Designing a minibinder for a pyridoxamine 5'-phosphate oxidase domain

A loop tryptophan, with a short strand and several arginines nearby, marks this site on a pyridoxamine 5'-phosphate oxidase N-terminal domain-containing protein from Actinomycetes. All structures and binding effects here are computed, and only experiments could confirm them.

Target sequence: MEDNTWTPPISPGKKALPEEVGLWLEARACPTVATVEPDGRPQLSVVWAHCTAQDVLFATVRGRRKYDNIVRNPHVTVLISPPDDQDHYVEIRGTAQIEGDGRELIDLLHERHRGTRPYPWDGPDDERVVVRVVPDRILVFHG

Starting binder, 71 residues: QRFWEIEIINVRKPDEVETFVVPAPPIDDPEERITEAALAVQAAFRARRARGDPLPADPDDFDIRVRLIGQ

Structure prediction before any mutation:
């Protein structure tokens, strides 16, 4: 561990994302998220996503397969590449946290990807949630 | 030779399954297997886009199954 007086004590969620991740998400890249099935096999999803300087955020519905997998095993992998360049990608291995009401996030994402809001497809009983992916390991690959 | 078989299933239209088969390198490491599966999914969606197929209205509606198949 490198001693750094500016860096706070160990906090796994404090790694900064590579700046290109935010640029790619603003350019409407759709990440692939892998969650862990009960038998250990990966279950994959493509999502709309947003990010902070440190974390990746997406919205799903309580009870979807990825939601149930995350509740059981929060380890996830996120792979992000630019929409038109498959030789360059960022892989994030992280821990997913279920947070709060995801309606504002899915509306933002729908507006980014489709040009309108609100997101029109949730039913009255759908509970939209935020999934925050806190990176444990970040890998950048150049093809 | 091993391949990834990728099935893309719209949970709202479960009879409409798209299947892609892409080459896979030999992979013994479970973490690298997940990475390779994710890359294969990205390649499949890129192929859909290249054909002019639009992305779905809500990608959260897709359940994607991958399995390693061999010959």
């Amino acid at each position: 561990m490198e001693d750094n007086t500016w860096t706070p004590p160990i906090s796994p969620g404090k790694k900064a994302l590579p700046e290109e991740v935010g640029l790619w998400l603003e350019a409407r890249a759709c990440p692939t998220v892998a969650t862990v099935e009960p038998d250990g096999r990966p279950q994959l999803s493509v999502v709309w996503a947003h990010c902070t300087a440190q974390d990746v955020l997406f919205a799903t519905v309580r009870g979807r397969r990825k939601y149930d997998n995350i509740v059981r095993n929060p380890h996830v992998t996120v792979l992000i590449s630019p929409p038109d360049d498959q030789d360059h990608y960022v892989e994030i291995r992280g821990t997913a946290q279920i947070e709060g009401d995801g309606r504002e996030l899915i509306d933002l994402l729908h507006e980014r990807h489709r040009g309108t809001r609100p997101y029109p497809w949730d039913g009255p009983d759908d509970e939209r949630v935020v999934v925050r992916v806190v990176p444990d390991r970040i890998l950048v690959f150049h093809g | 030779q091993r391949f990834w078989e990728i099935e893309i299933i719209n949970v709202r239209k479960p009879d409409e399954v798209e299947t892609f088969v892409v080459p896979a390198p030999p992979i013994d490491d479970p973490e690298e297997r997940i990475t390779e599966a994710a890359l294969a999914v990205q390649a499949a969606f890129r192929a859909r886009r290249a054909r002019g197929d639009p992305l779905p209205a809500d990608p959260d509606d897709f359940d994607i199954r991958v399995r390693l198949i061999g010959q």

The binder lays its first helix across the target's strands, sets a loop beside the target's W48, and pairs its third strand with the target's L44. Each mutant is made from, and compared with, the incumbent, the best design so far. Every swap is in the binder.

1. Does predicted binding go up, go down or stay flat with E to A at position 31? It stays flat. In the binder's helix, E31 lies against the target's R93 and forms a salt bridge with it, while alanine only grazes that arginine. The charge pair seems dispensable, and the starting design remains the incumbent.

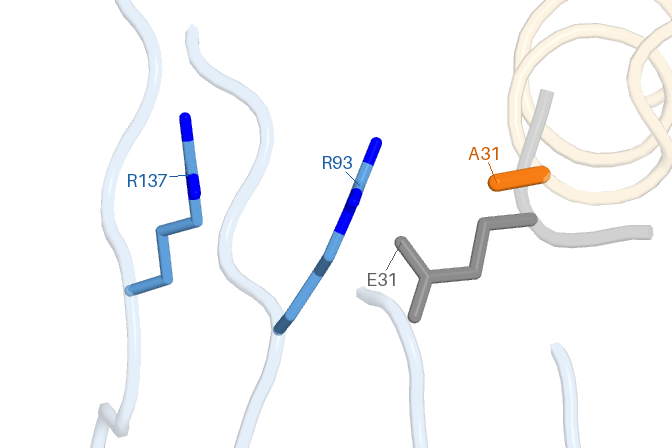
E to A at position 31 beside the target's R93 and R137, with the old side chain gray, the new one orange and target residues blue. In every panel, a dashed line is a polar contact in that particular model; the text counts only contacts that most of the models share.

2. Is predicted binding preserved, improved or reduced following R to W at position 46? Preserved. This helix arginine rests against the target's Q86, and tryptophan reaches P83 as well. The binder's Q42, however, loses hydrogen bonds to the target's C30 backbone and T32. Gains and losses may cancel, and the swap is not kept.

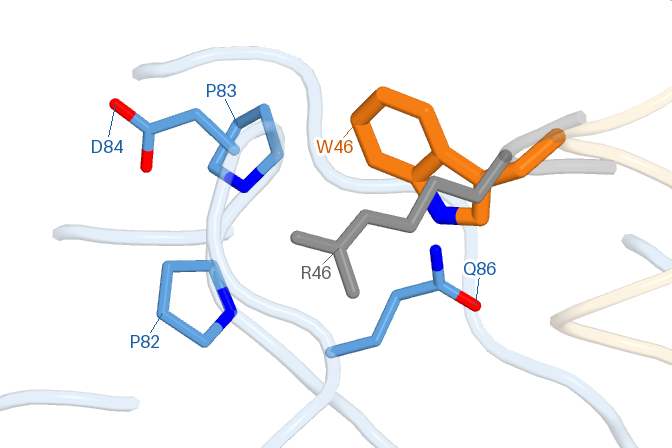
R to W at position 46, with the target's P82, P83, D84 and Q86.

3. What do R to E at position 46 and R to F at position 67 do to predicted binding? Nothing notable. Glutamate gives up the target's Q86 and brings a negative charge near its D84. On the binder's third strand, R67 only brushes the target's R41, and phenylalanine finds no lasting partner. Neither arginine looks essential, and the incumbent stays.

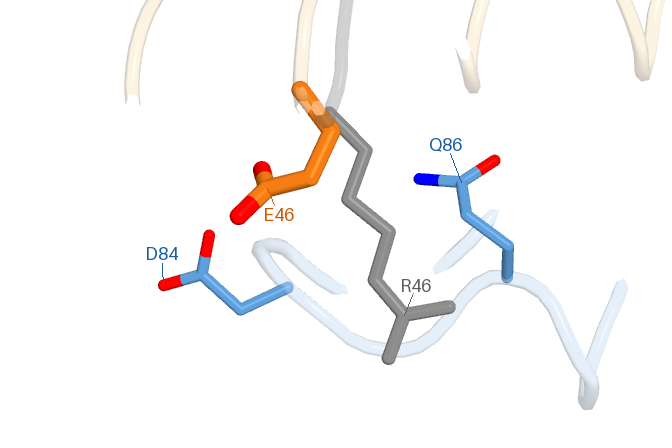
R to E at position 46, with the target's D84 and Q86.

4. Do V to L at position 41 and P to W at position 59 strengthen or weaken the modelled complex? They weaken it. In the helix, leucine keeps the target's L44 but trades T32 for V46. In the loop, proline nestles against the target's V46, V47 and W48, whereas tryptophan misses V47. Larger side chains may fit poorly, or the loop may need proline's rigidity. Neither swap can be blamed alone, and both are dropped.

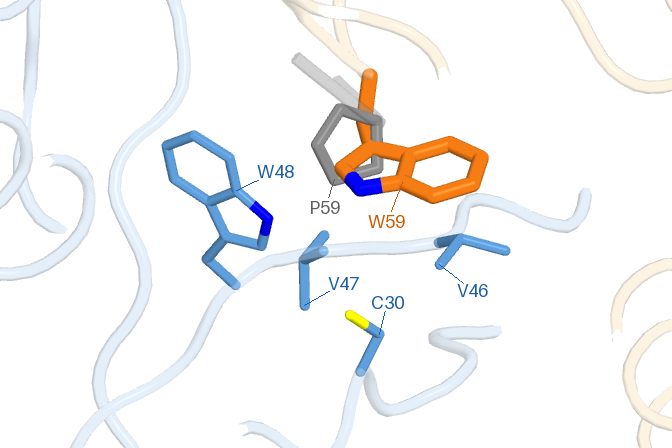
P to W at position 59, with the target's C30, V46, V47 and W48.

5. Up, down or flat: where does predicted binding go with L to M at position 39 and F to L at position 45? Flat, so the incumbent stays. Both positions are in the helix. Methionine covers the target's L79 and Y89 as leucine does, while the smaller residue at 45 nearly loses the target's V46. The binder's V41 and P59 also lose the target's T32 and V47, respectively, so those losses alone probably do not explain the previous mutant.

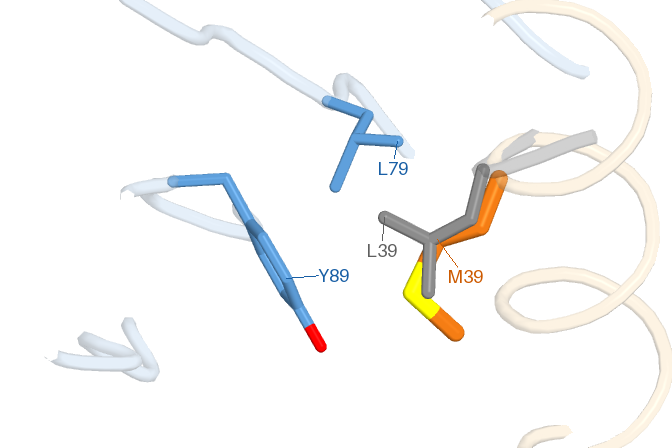
L to M at position 39, with the target's L79 and Y89.

6. Following L to K at position 39, is predicted binding preserved, improved or reduced? Preserved, and the swap is left behind. Lysine touches the same target residues, L79 and Y89. Its carbon chain can probably stand in for leucine while the charged tip stays in water.

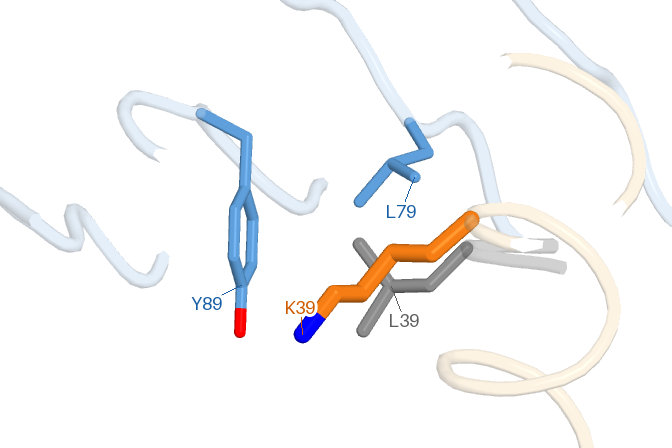
L to K at position 39, with the target's L79 and Y89.

7. What does A to L at position 38 do to predicted binding? It strengthens binding. From the helix, alanine reaches only the target's T32 and L79, while leucine extends to V33, A34, L44 and T77 too. It appears to fill a largely nonpolar hollow on the target's strands, outweighing the hydrogen bonds that the binder's Q42 loses to the target's C30 and T32. This mutant becomes the incumbent.

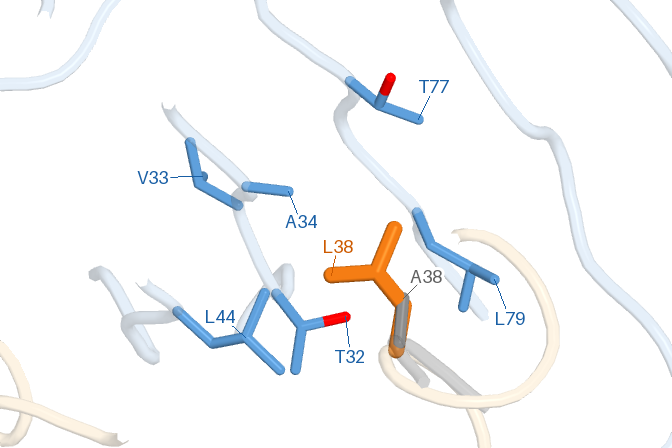
A to L at position 38, with the target's T32, V33, A34, L44, T77 and L79.

8. Do E to A at position 32 and R to I at position 65 strengthen or weaken the modelled complex? They do neither. Helix position 32 has no regular target partner either way. On the third strand, the binder's R65 sits near the target's own R65, and isoleucine replaces that like-charge pairing with nonpolar contact. Removing the repulsion is apparently not enough here, and the incumbent stays.

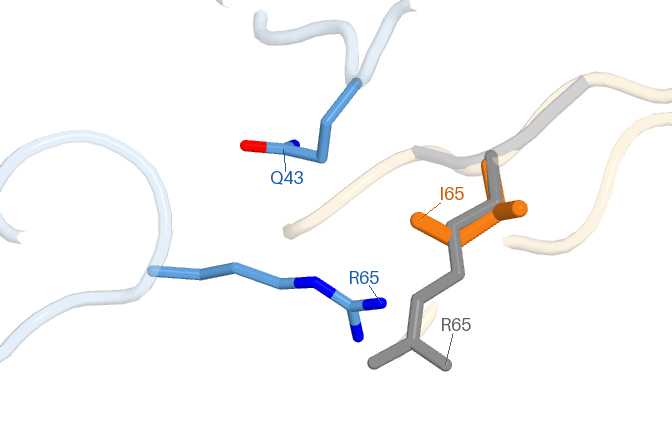
R to I at position 65, with the target's Q43 and R65.

9. Does predicted binding go up, go down or stay flat with D to Y at both positions 58 and 63? It goes down. The binder's loop residue D58 touches the target's W48 and hydrogen-bonds to Y119. Tyrosine spreads onto H110, R114, P120 and W121 and moves its hydrogen bond to H110. On the strand, Y63 forfeits the aspartate's hydrogen bond to the target's Q43 and salt bridge to its R65. Broader contact does not seem to replace these polar links, and the mutant is set aside.

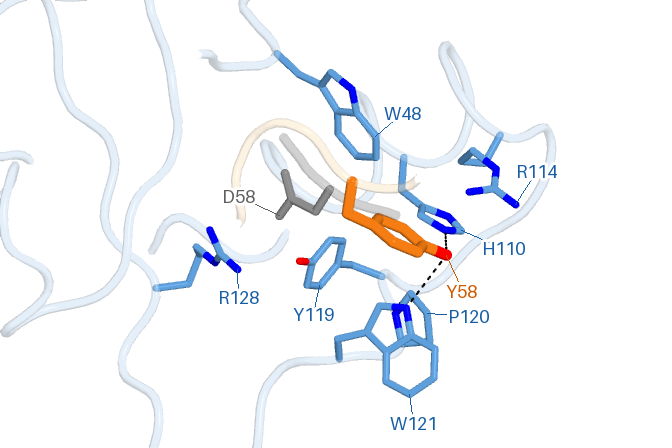
D to Y at position 58, with the target's W48, H110, R114, Y119, P120, W121 and R128.

10. Is predicted binding preserved, improved or reduced following D to Q at both positions 58 and 63? Reduced, so the incumbent stays. Q58 leaves the target's W48 and Y119 for W121, and Q63 makes no persistent contact. As with tyrosine, the binder's R12 also loses its hydrogen bond to the target's Y119. Negative charge may matter near this arginine-rich surface, though neither mutant separates the two positions.

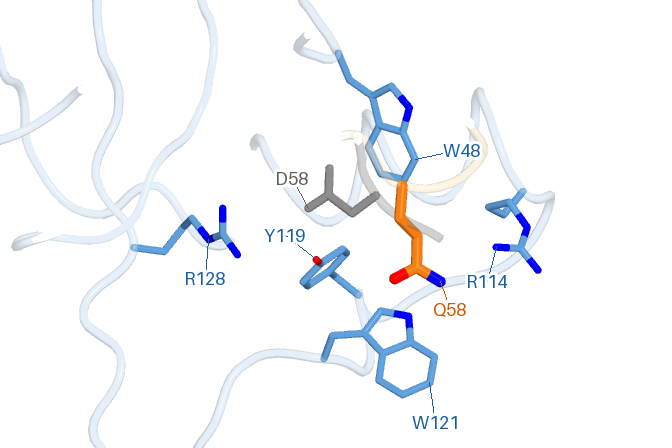
D to Q at position 58, with the target's W48, R114, Y119, W121 and R128.

11. What do D to L at position 60 and R to W at position 67 do to predicted binding? They weaken it sharply, and both are discarded. The binder's loop residue D60 forms salt bridges with the target's R64, K66 and R128, a hydrogen bond to T60, and backbone bonds to V46 and R64. Leucine abandons this network for V47, W48 and I106, while W67 settles against the target's R41. Since position 67 accepts phenylalanine in an earlier mutant, the lost aspartate is the likelier cause.

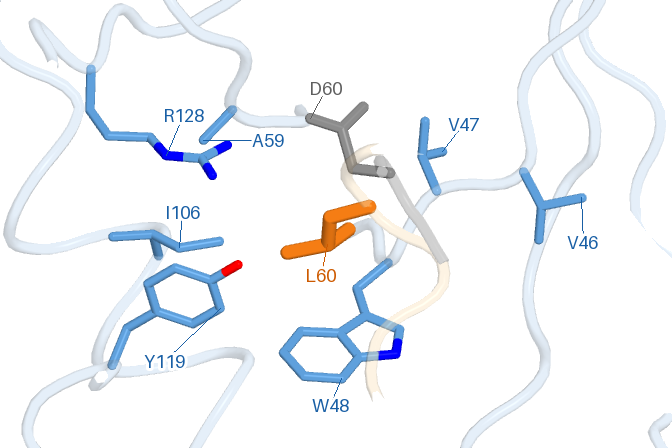
D to L at position 60, with the target's V46, V47, W48, A59, I106, Y119 and R128.

12. Does L to I at position 39 strengthen or weaken the modelled complex? It does neither, and the incumbent stays. Isoleucine, branching closer to the backbone, keeps the target's Y89 but loses L79. Together with methionine and lysine, this suggests an undemanding position.

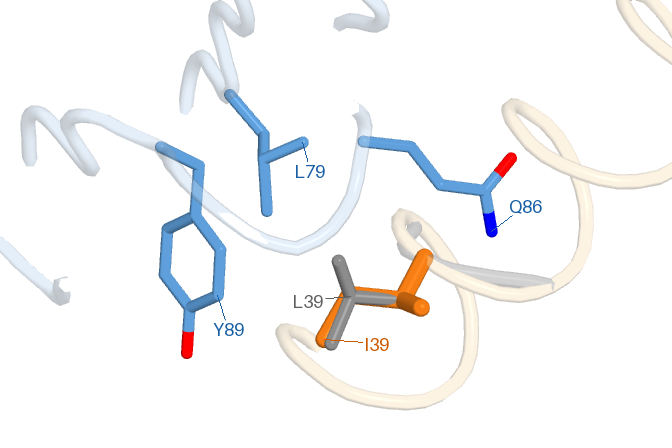
L to I at position 39, with the target's L79, Q86 and Y89.

13. Up, down or flat: where does predicted binding go with F to G at position 62 and I to L at position 64? Far down, and the mutant is dropped. On the third strand, F62 only skims the target's L44 and S45, and glycine skims just S45. L64 keeps the backbone pairing with the target's L44 and adds contact with S45 and V46. These contacts do not explain the fall. Flexible glycine may destabilize the binder's strand, but that swap is not tested alone.

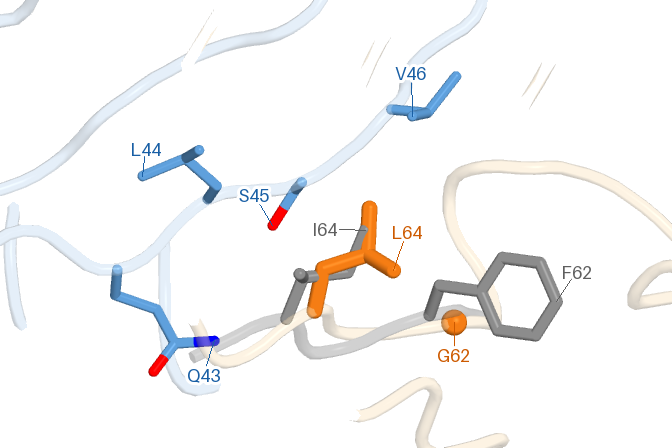
I to L at position 64 and F to G at position 62, with the target's Q43, L44, S45 and V46.

14. Following D to E at position 58 and I to F at position 64, is predicted binding preserved, improved or reduced? Preserved, so the incumbent stays. Glutamate retains the target's W48 and Y119 and forms salt bridges with R64 and R128. It also approaches the target's like-charged D122, and the binder's D60 loses its bridge to R128, so gains may be offset. F64 keeps the pairing with the target's L44 and reaches S45 and V46, suggesting room for another hydrophobic residue.

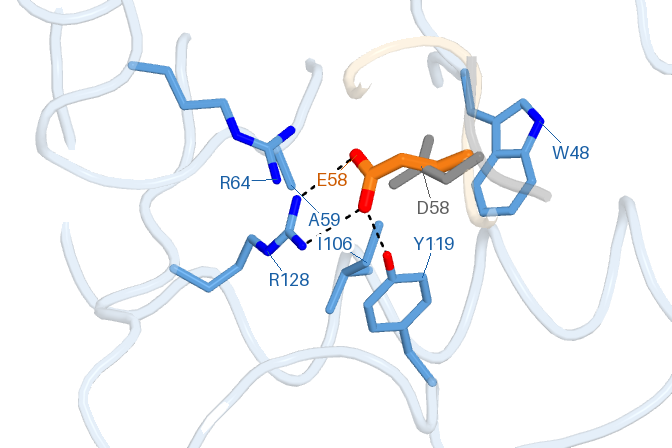
D to E at position 58, with the target's W48, A59, R64, I106, Y119 and R128.

15. What do E to Q at position 31 and R to Y at position 65 do to predicted binding? They strengthen it, giving a new incumbent. Glutamine gives up salt bridges with the target's R93 and R137, but stays against R93 and hydrogen-bonds to T77. Tyrosine removes the like-charge pairing with the target's R65 and lies against Q43, while the binder's D63 loses its bonds to both. Alanine at 31 and isoleucine at 65 bring no gain earlier, so the new contacts may matter more than charge removal. The credit cannot be divided.

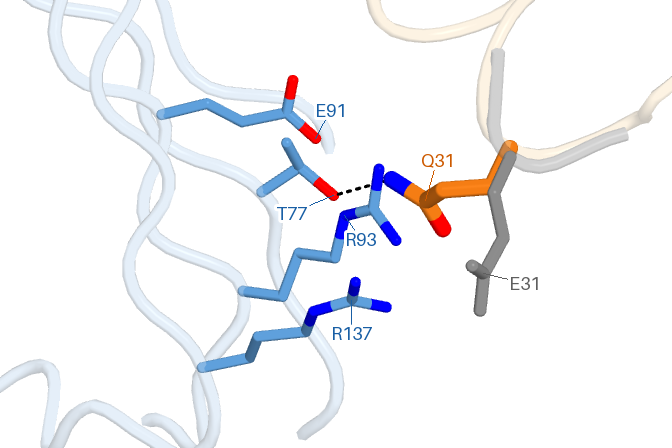
E to Q at position 31, with the target's T77, E91, R93 and R137.

16. Do R to F at position 33 and R to E at position 49 strengthen or weaken the modelled complex? They strengthen it, and both helix swaps are kept. R33 has no stable target contact, whereas phenylalanine meets the target's P42, and aromatic rings often stack well on proline. R49 scarcely reaches the target's C30, and glutamate has no regular partner. The new ring contact is a plausible cause, although lower positive charge could also help.

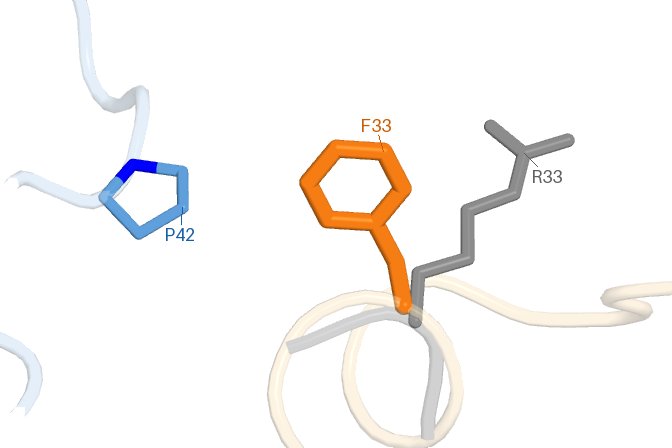
R to F at position 33, with the target's P42.

This last incumbent is the best design overall, carrying Q31, F33, L38, E49 and Y65. It is predicted to bind far better than the start, with a confidently modelled interface.

Final binder: QRFWEIEIINVRKPDEVETFVVPAPPIDDPQEFITEALLAVQAAFRAREARGDPLPADPDDFDIYVRLIGQ

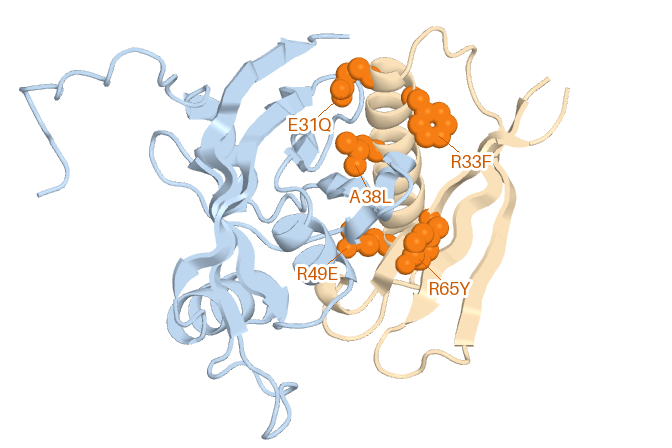
The whole final complex, with the target pale blue, the binder pale orange and side chains that differ from the start as orange spheres.

Against this target, the predictions favor a binder helix with leucine at position 38, filling the hollow around the target's T32, A34, T77 and L79. This is the only gain traced to a single swap. Glutamine at 31 with tyrosine at 65, and phenylalanine at 33 with glutamate at 49, are favored as pairs. Positions 39 and 46 accept varied side chains.

In the binder's loop, they favor aspartate at 60 facing the target's R64, K66 and R128, an acidic residue at 58 bonding to its Y119, and proline at 59 beside its V46 and W48. The third strand should keep a hydrophobic residue at 64, paired with the target's L44. The changes to avoid, all inferred from double swaps, are removing the acid at 60, neutralizing 58 and 63 together, enlarging 41 and 59 together, and placing glycine at 62.